# Nanobody design against an Alphaproteobacteria polyketide cyclase/dehydrase

The target is a polyketide cyclase/dehydrase from Alphaproteobacteria.

Target sequence: MSEQRGADYAVIEIRGDVDRPVGEVWPIVGGFFDLDKWLGVPCVAQSGDGGIGSIRLVGDAIIEPMIGATQYSYTYAQTEGPMAPFFYHGTVACEGRGEARATIVYTLVYDQSSMDAQKRASERTRIEARFGGAIEAMKRAVLA

Starting nanobody sequence: EVQLVESGGGLVQAGGSLRLSCVASGIGANLDYAAWYRQPPGNERDWVATITPDKEKYADSVKGRFTVSRDNAKNTLYLQMNSLEPEDTATYYCWDDRDYIWGQGTLVTVSS

Folding the sequences together gives this model.
């Protein structure tokens, strides 16, 4: 399989089901500046009110602007941080499953074209573990 | 999976020095974005110092006395602590910004 320019995106999707409607879940997990509430990571607003164009400081060194949102999702990039060279962006979303249930969906996207096969595998494993933990933390926050 | 292990803590008199180490191990271990935090007895965890590929940052309370550094070949983060004061007594934690992982901590006790 030949490599095409820009064709080597990694896309990792992690899902967690909760027995709560979207309207109860999203206020808890959808706050752009609220990472410290469930992820255990320092997070402060650098600018904005939590909508599109807002910038958060994560862990004192990582800078993430929000670049898009819907009613029950937001997408952020990383302009400073370990994934910034890979054009990383993540999406937190909440999908309804009828009126009483929801699924939290976390999607991570980055350009892995500069990584060899061993690095691609190790990064996927690391990211699945990190954001699998994030999904479990969000579920705990919803059900607390 | 990445693990962080701190060492170098101990009992020291005020005015003394200590050097803390944090070794990162495991597949994909990397300390390019890393920090030191500390938790004084009975208090919350406070930020101390951060190192990135481009810069180092320090809390005001430790500027000029503490230096963060890194040896990439050894996957090791250091905190050189000089002119220690009793207020520096805390458990010191290594933090990996890349993996959101804390170490287990190393206790520093500064006696008057």
């Amino acid at each position: 399989m030949s490599e095409q320019r820009g064709a080597d995106y990694a896309v990792i999707e992690i899902r967690g089901d909760v027995d709560r409607p979207v309207g109860e879940v999203w206020p808890i997990v959808g706050g752009f500046f609220d990472l410290d509430k469930w992820l255990g990571v320092p997070c402060v607003a650098q600018s904005g009110d939590g909508g599109i164009g807002s910038i958060r400081l994560v862990g004192d060194a990582i800078i993430e602007p929000m670049i898009g949102a819907t009613q029950y999702s937001y997408t952020y990039a990383q302009t400073e941080g370990p994934m910034a060279p890979f054009f990383y962006h993540g999406t937190v979303a909440c999908e309804g499953r009828g009126e009483a249930r929801a699924t939290i969906v976390y999607t991570l996207v980055y350009d892995q074209s500069s990584m060899d096969a061993q690095k691609r595998a190790s990064e996927r494993t690391r990211i699945e573990a990190r954001f699998g933990g994030a999904i479990e933390a969000m579920k705990r926050a919803v059900l607390a | 999976e990445v693990q962080l292990v701190e060492s170098g803590g101990g009992l020291v008199q005020a005015g003394g020095s200590l050097r803390l180490s944090c070794v990162a191990s495991g597949i994909g271990a990397n300390l390019d974005y890393a920090a030191w935090y500390r938790q004084p007895p009975g208090n919350e965890r406070d930020w101390v110092a951060t190192i990135t590929p481009d810069k180092e940052k320090y809390a005001d309370s430790v500027k000029g006395r503490f230096t963060v550094s890194r040896d990439n070949a050894k996957n090791t983060l250091y905190l050189q602590m000089n002119s220690l004061e009793p207020e520096d007594t805390a458990t010191y934690y290594c933090w990996d910004d890349r993996d959101y992982i804390w170490g287990q901590g190393t206790l520093v006790t500064v006696s008057s």

All structures and binding changes described here are computed predictions, and none has been checked by experiment.

## CDR3 and the neighbouring loops

Round 1 applies Y33→L + R98→K to the starting design, which is the first reference (residues are numbered sequentially, not by an antibody scheme). Binder Y33 rests on target G81 and P82. Binder R98 lies against target P82 and R126, forms a salt bridge with E123 and hydrogen-bonds to R130 through its backbone. The pair is predicted to be severely damaging and is dropped. The model finds no reliable placement for the binder. Both replacements are smaller and may leave target P82 poorly covered, but their effects cannot be separated.

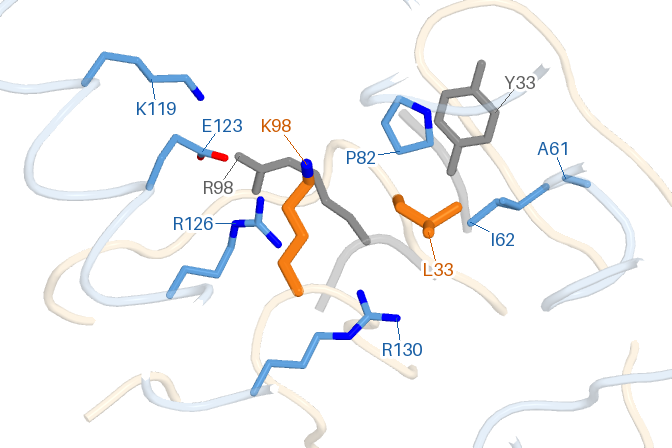
Binder mutations Y33→L + R98→K near target P82, E123, R126 and R130, with old side chains in gray, new ones in orange and target residues in blue. Only one of the repeated predictions is pictured each time, with dashes for its possible hydrogen bonds; only those that persist from model to model count as bonds in the text.

Round 2 makes D99→N in CDR3, where the aspartate sits against target R126 and forms a salt bridge with it. The variant ranks lower, so D99 stays. Its bound position is uncertain. Asparagine keeps nearly the same shape without the charge, which suggests that the charge pairing is what matters here.

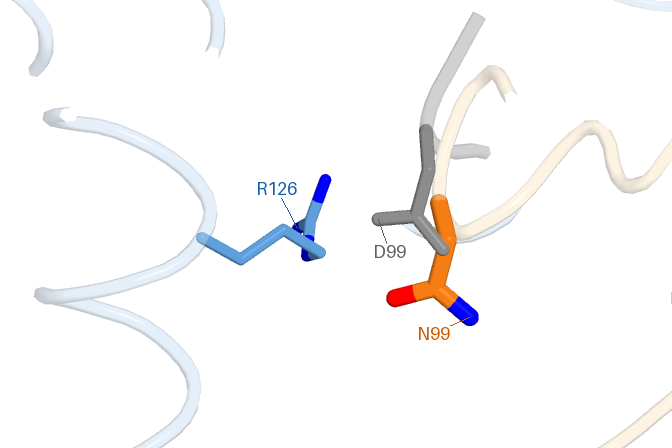
Binder mutation D99→N beside target R126.

Round 3 combines T52→V + Y100→D. Binder T52, in CDR2, only grazes target A61, while Y100, in CDR3, lies against target V41, V58 and R130. Predicted binding is much weaker, and neither mutation is kept. No dependable complex emerges. A short, charged aspartate would plausibly be a poor partner for the target's valines, although the change at binder position 52 may also contribute.

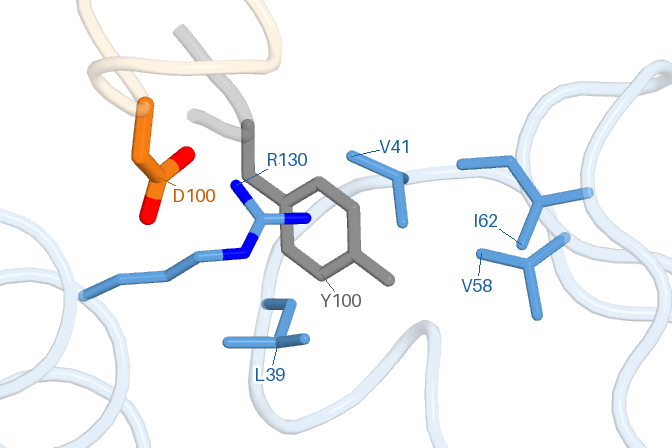
Binder mutation Y100→D among target L39, V41, V58, I62 and R130.

Round 4 tests K57→R in CDR2, where the lysine hydrogen-bonds to the backbone of target D60. The modelled interface deteriorates, and the reference is unchanged. Arginine keeps that bond, binder D97 gains contact with target I62, and the backbone of binder D99 gains a hydrogen bond to target R130. These contacts do not explain the decline.

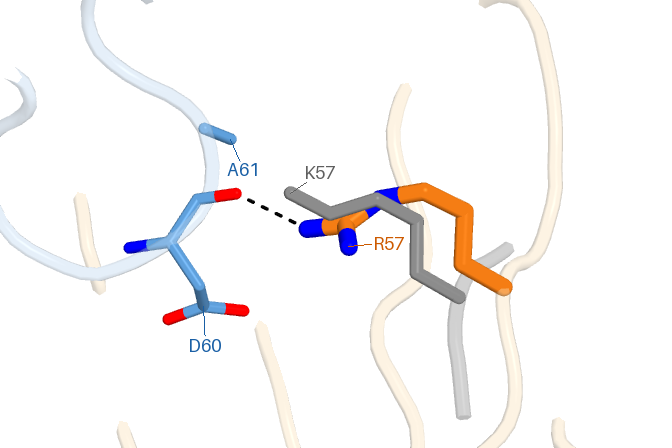
Binder mutation K57→R next to target D60 and A61.

Round 5 introduces Y100→V, replacing the ring that meets target V41, V58 and R130. The mutation is predicted to be damaging and is set aside. The binder cannot be placed with confidence. Hydrophobic character alone seems insufficient, perhaps because valine lacks the reach and broad face of tyrosine.

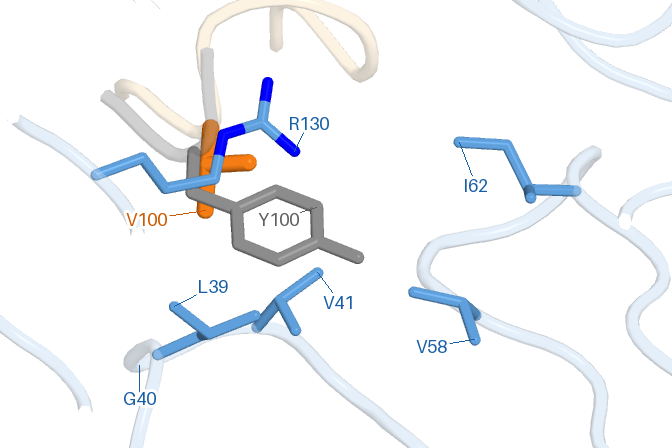
Binder mutation Y100→V with target L39, V41, V58, I62 and R130.

## CDR1 at the helical edge

Round 6 makes G28→E at a CDR1 position that has no consistent contact with the target. Predicted binding is stronger, and this design becomes the reference. The glutamate brushes target Q118, K119 and S122. Elsewhere, binder W95 gains a hydrogen bond to target D60, and the backbone of binder D99 gains one to target R130. A negative charge may suit the area around target K119, but the contact is so light that stiffening the loop by replacing glycine is also plausible.

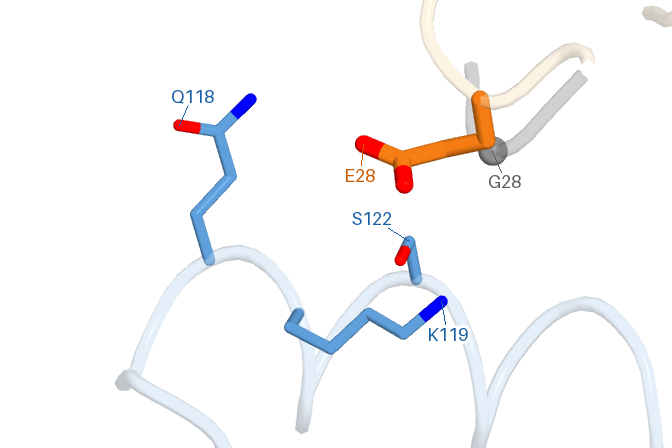
Binder mutation G28→E facing target Q118, K119 and S122.

## The target's D60 loop and the surfaces around it

Round 7 tries D97→Y in CDR3, where the aspartate sits close to the like charge of target D60. The mutation is predicted to be tolerated, with no clear gain, so the reference keeps D97. The tyrosine hydrogen-bonds to the backbone of target G59 and covers G59, A61 and I62, while binder Y37 gains contacts with target P42 and G59. However, binder T50 and W95 lose their hydrogen bonds to target D60, so gains and losses may cancel.

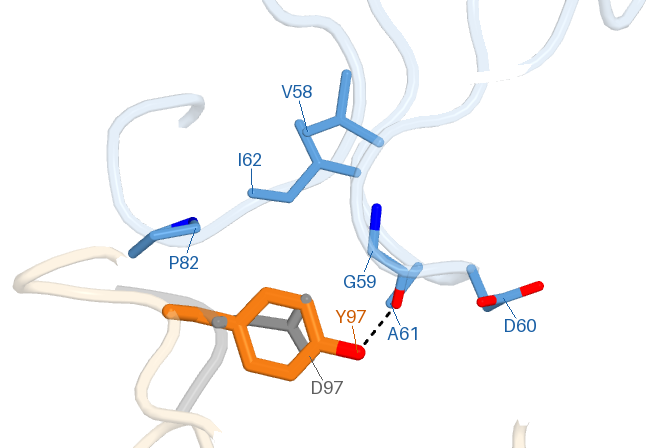
Binder mutation D97→Y along target V58 to I62, with target P82 also drawn.

In round 8 the mutation is Y100→R, at a tyrosine that now touches target V41, I62 and R130. The variant ranks far lower and is discarded. The prediction gives no trustworthy arrangement of the two proteins. Arginine is long, but it would bring a positive charge to a hydrophobic patch beside target R130. Together with the aspartate and valine variants, this points to a preference for a large, uncharged ring.

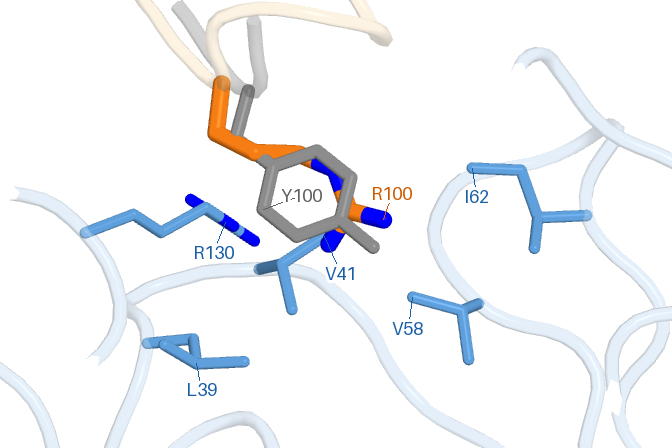
Binder mutation Y100→R among target L39, V41, V58, I62 and R130.

Round 9 makes Y33→W, enlarging the CDR1 ring that lies on target G81 and P82. The modelled interface improves, and W33 joins E28 in the reference. Tryptophan keeps those contacts and extends to target A61. Binder Y37 gains a hydrogen bond to the backbone of target D60, while binder K57 loses its own. Glycine and proline offer an exposed surface on which a ring can lie, and the broader indole probably covers it more fully.

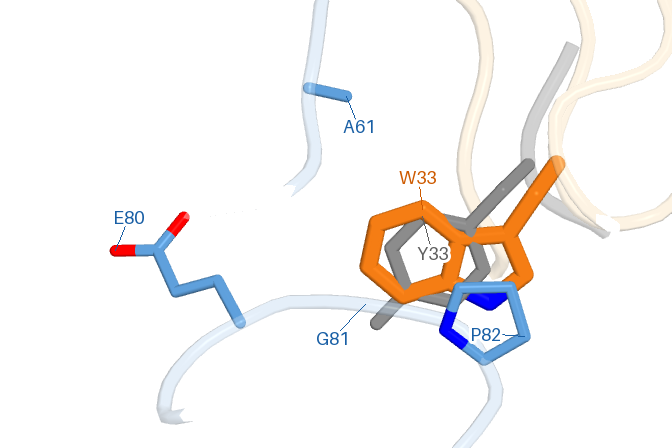
Binder mutation Y33→W with target A61, E80, G81 and P82.

Round 10 tests A35→N, where the binder's small alanine fits against target D60. Predicted binding is far weaker, so A35 remains. The asparagine makes only glancing contact with target G59. Binder Y37 no longer nestles against target D60 and shifts its hydrogen bond from that residue's backbone to its side chain, and binder T50 loses its bond to the same aspartate. Binder W33 and K55 gain contacts with target E80, apparently without compensating. The larger side chain likely crowds the space that receives the target loop.

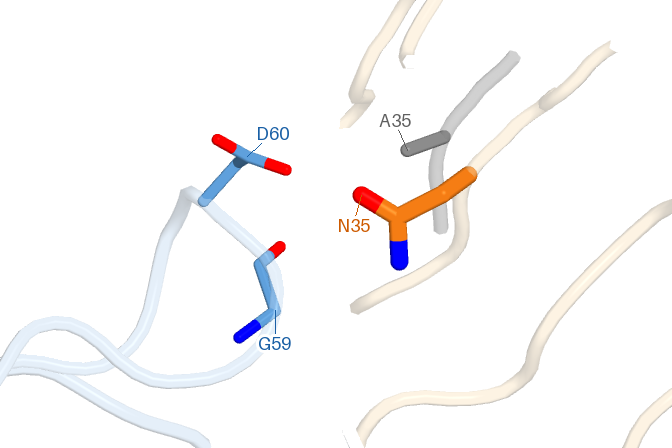
Binder mutation A35→N beside target G59 and D60.

Round 11 applies W33→G, removing the side chain that spans target A61, G81 and P82. The change is predicted to be highly damaging, and the tryptophan is retained. No convincing binding mode is found. This single mutation supports the inference that a broad side chain at binder position 33 helps anchor the complex, although glycine may also loosen the loop.

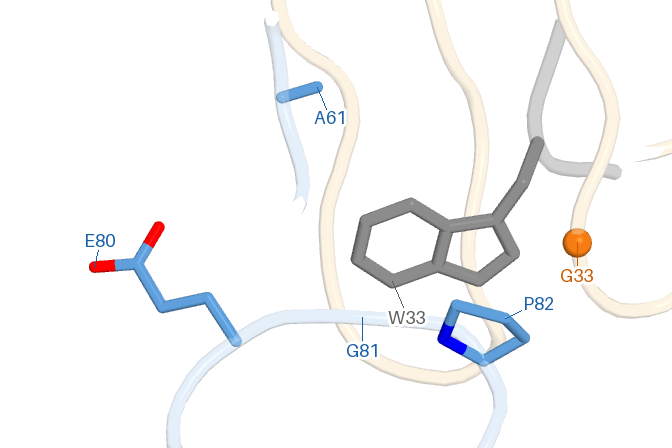
Binder mutation W33→G with target A61, E80, G81 and P82.

Round 12 pairs E56→I + D97→Y. Binder E56, in CDR2, has no persistent target contact, and binder D97 still lies near the negative charge of target D60. The combination is predicted to be advantageous, and both mutations enter the reference. I56 makes no stable contact either, while Y97 again bonds to the backbone of target G59 and lies across G59, A61 and I62.

Nearby, binder Y37 reaches target P42 and moves its hydrogen bond from the backbone of target D60 to the side chain, and binder K55 forms a salt bridge with target E80. Binder W33 and A35 lose contact with target A61 and D60, respectively. Because D97→Y alone is neutral in round 7, the gain could come from I56, from the pairing, or from having W33 present.

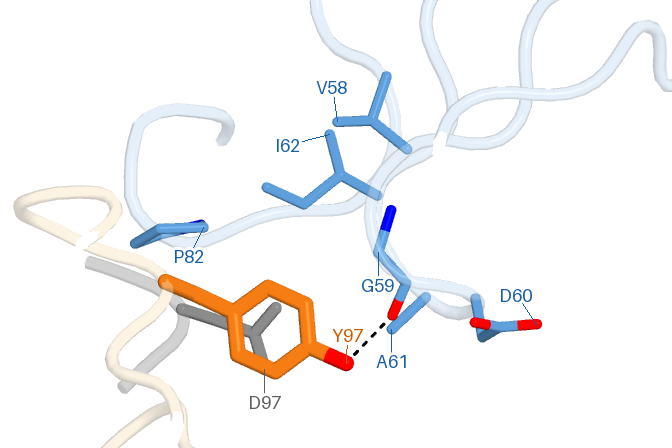
Binder mutation D97→Y with target G59, D60, A61, I62 and P82.

Round 13 makes Y97→N, exchanging the ring that covers target G59, A61 and I62 for a small amide. The design ranks lower, and Y97 stays. Asparagine hydrogen-bonds to the backbones of target V58 and G59 and still touches G59 and I62, but target A61 is now met by binder W33 instead. In this background, the ring's coverage appears to be worth more than extra hydrogen bonding.

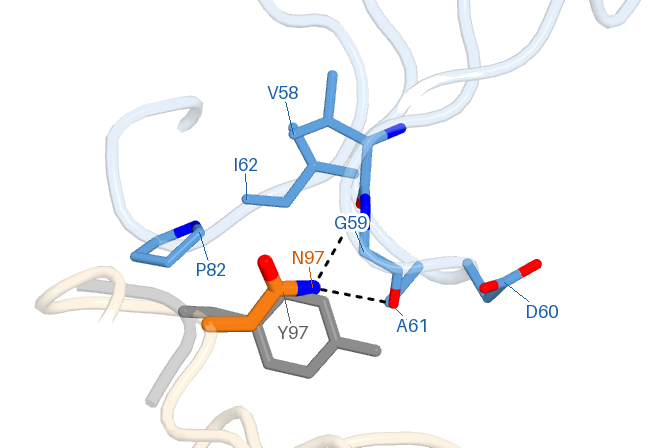
Binder mutation Y97→N along target V58, G59, D60, A61 and I62.

## The target helix from K119 to R130

Round 14 reverses a charge with R98→E. In the reference, this arginine leans on target P82 and hydrogen-bonds through its backbone to target R130. Predicted binding is about the same, and R98 is kept. Glutamate preserves both contacts and adds a salt bridge with target R126, but it also sits near the like charge of target E123. The helix carries both signs of charge, so attraction and repulsion may roughly balance.

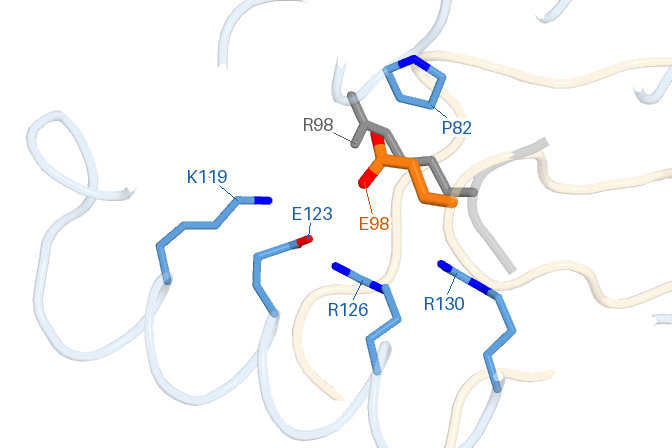
Binder mutation R98→E near target P82, K119, E123, R126 and R130.

Round 15 tests E28→Y, where the binder's glutamate now rests against target S122. The variant ranks about level with the reference and is not adopted. Tyrosine contacts target T125 instead. Since such different side chains perform alike, the gain in round 6 may owe more to replacing glycine than to adding a negative charge.

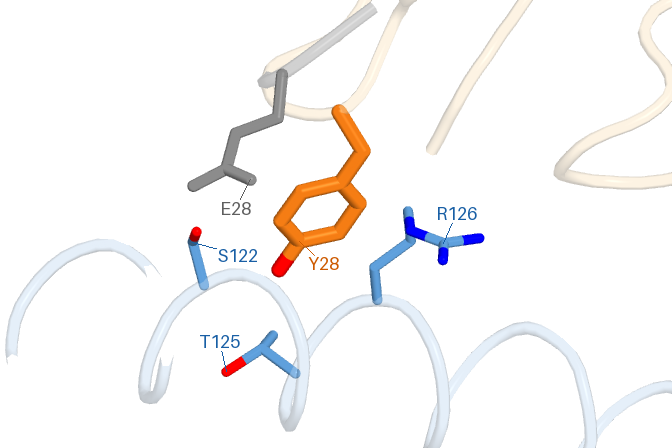
Binder mutation E28→Y near target S122, T125 and R126, with the old binder superimposed on the new pose.

## The whole interface

The best design is the reference from round 12, carrying G28→E + Y33→W + E56→I + D97→Y. It ranks far higher than the starting nanobody, and its interface is predicted with confidence.

Final sequence: EVQLVESGGGLVQAGGSLRLSCVASGIEANLDWAAWYRQPPGNERDWVATITPDKIKYADSVKGRFTVSRDNAKNTLYLQMNSLEPEDTATYYCWDYRDYIWGQGTLVTVSS

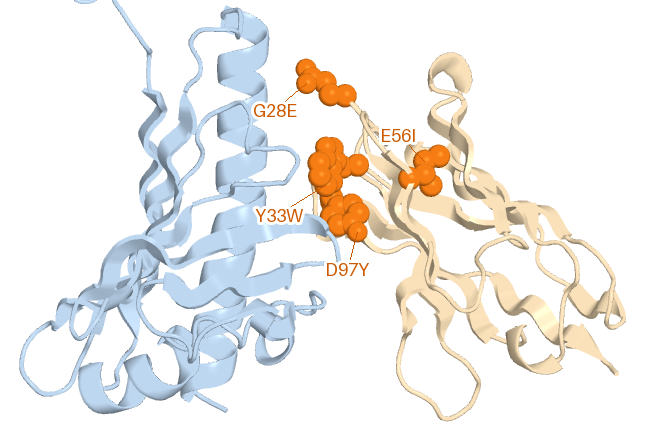
The final complex, with the target in pale blue, the binder in pale orange and side chains that differ from the start as orange spheres.

The predictions favor a binder that surrounds the target's D60 loop with aromatic side chains. Binder position 33 does best with tryptophan, over target E80, G81 and P82. Position 100 does best with tyrosine, against target L39, V41, I62 and R130. Tyrosine at binder position 97 covers target G59, A61 and I62 and outranks asparagine, although its advantage over aspartate is not established on its own. Binder Y37, W47, W95 and W102 complete the modelled surface around target G40 to P42, G59 and D60, but no round varies them.

At the edges, the predictions favor aspartate at binder position 99, paired with target R126. Binder K55 pairs with target E80, though its contribution is untested. Binder position 98 accepts arginine or glutamate, and position 28 accepts glutamate or tyrosine, with glycine less favored.

The predictions argue against shrinking the binder's rings at positions 33, 97 and 100, placing a charge at 100, or neutralizing 99. They also favor lysine over arginine at binder position 57, and a small alanine over asparagine at position 35, where the target's D60 loop appears to need room.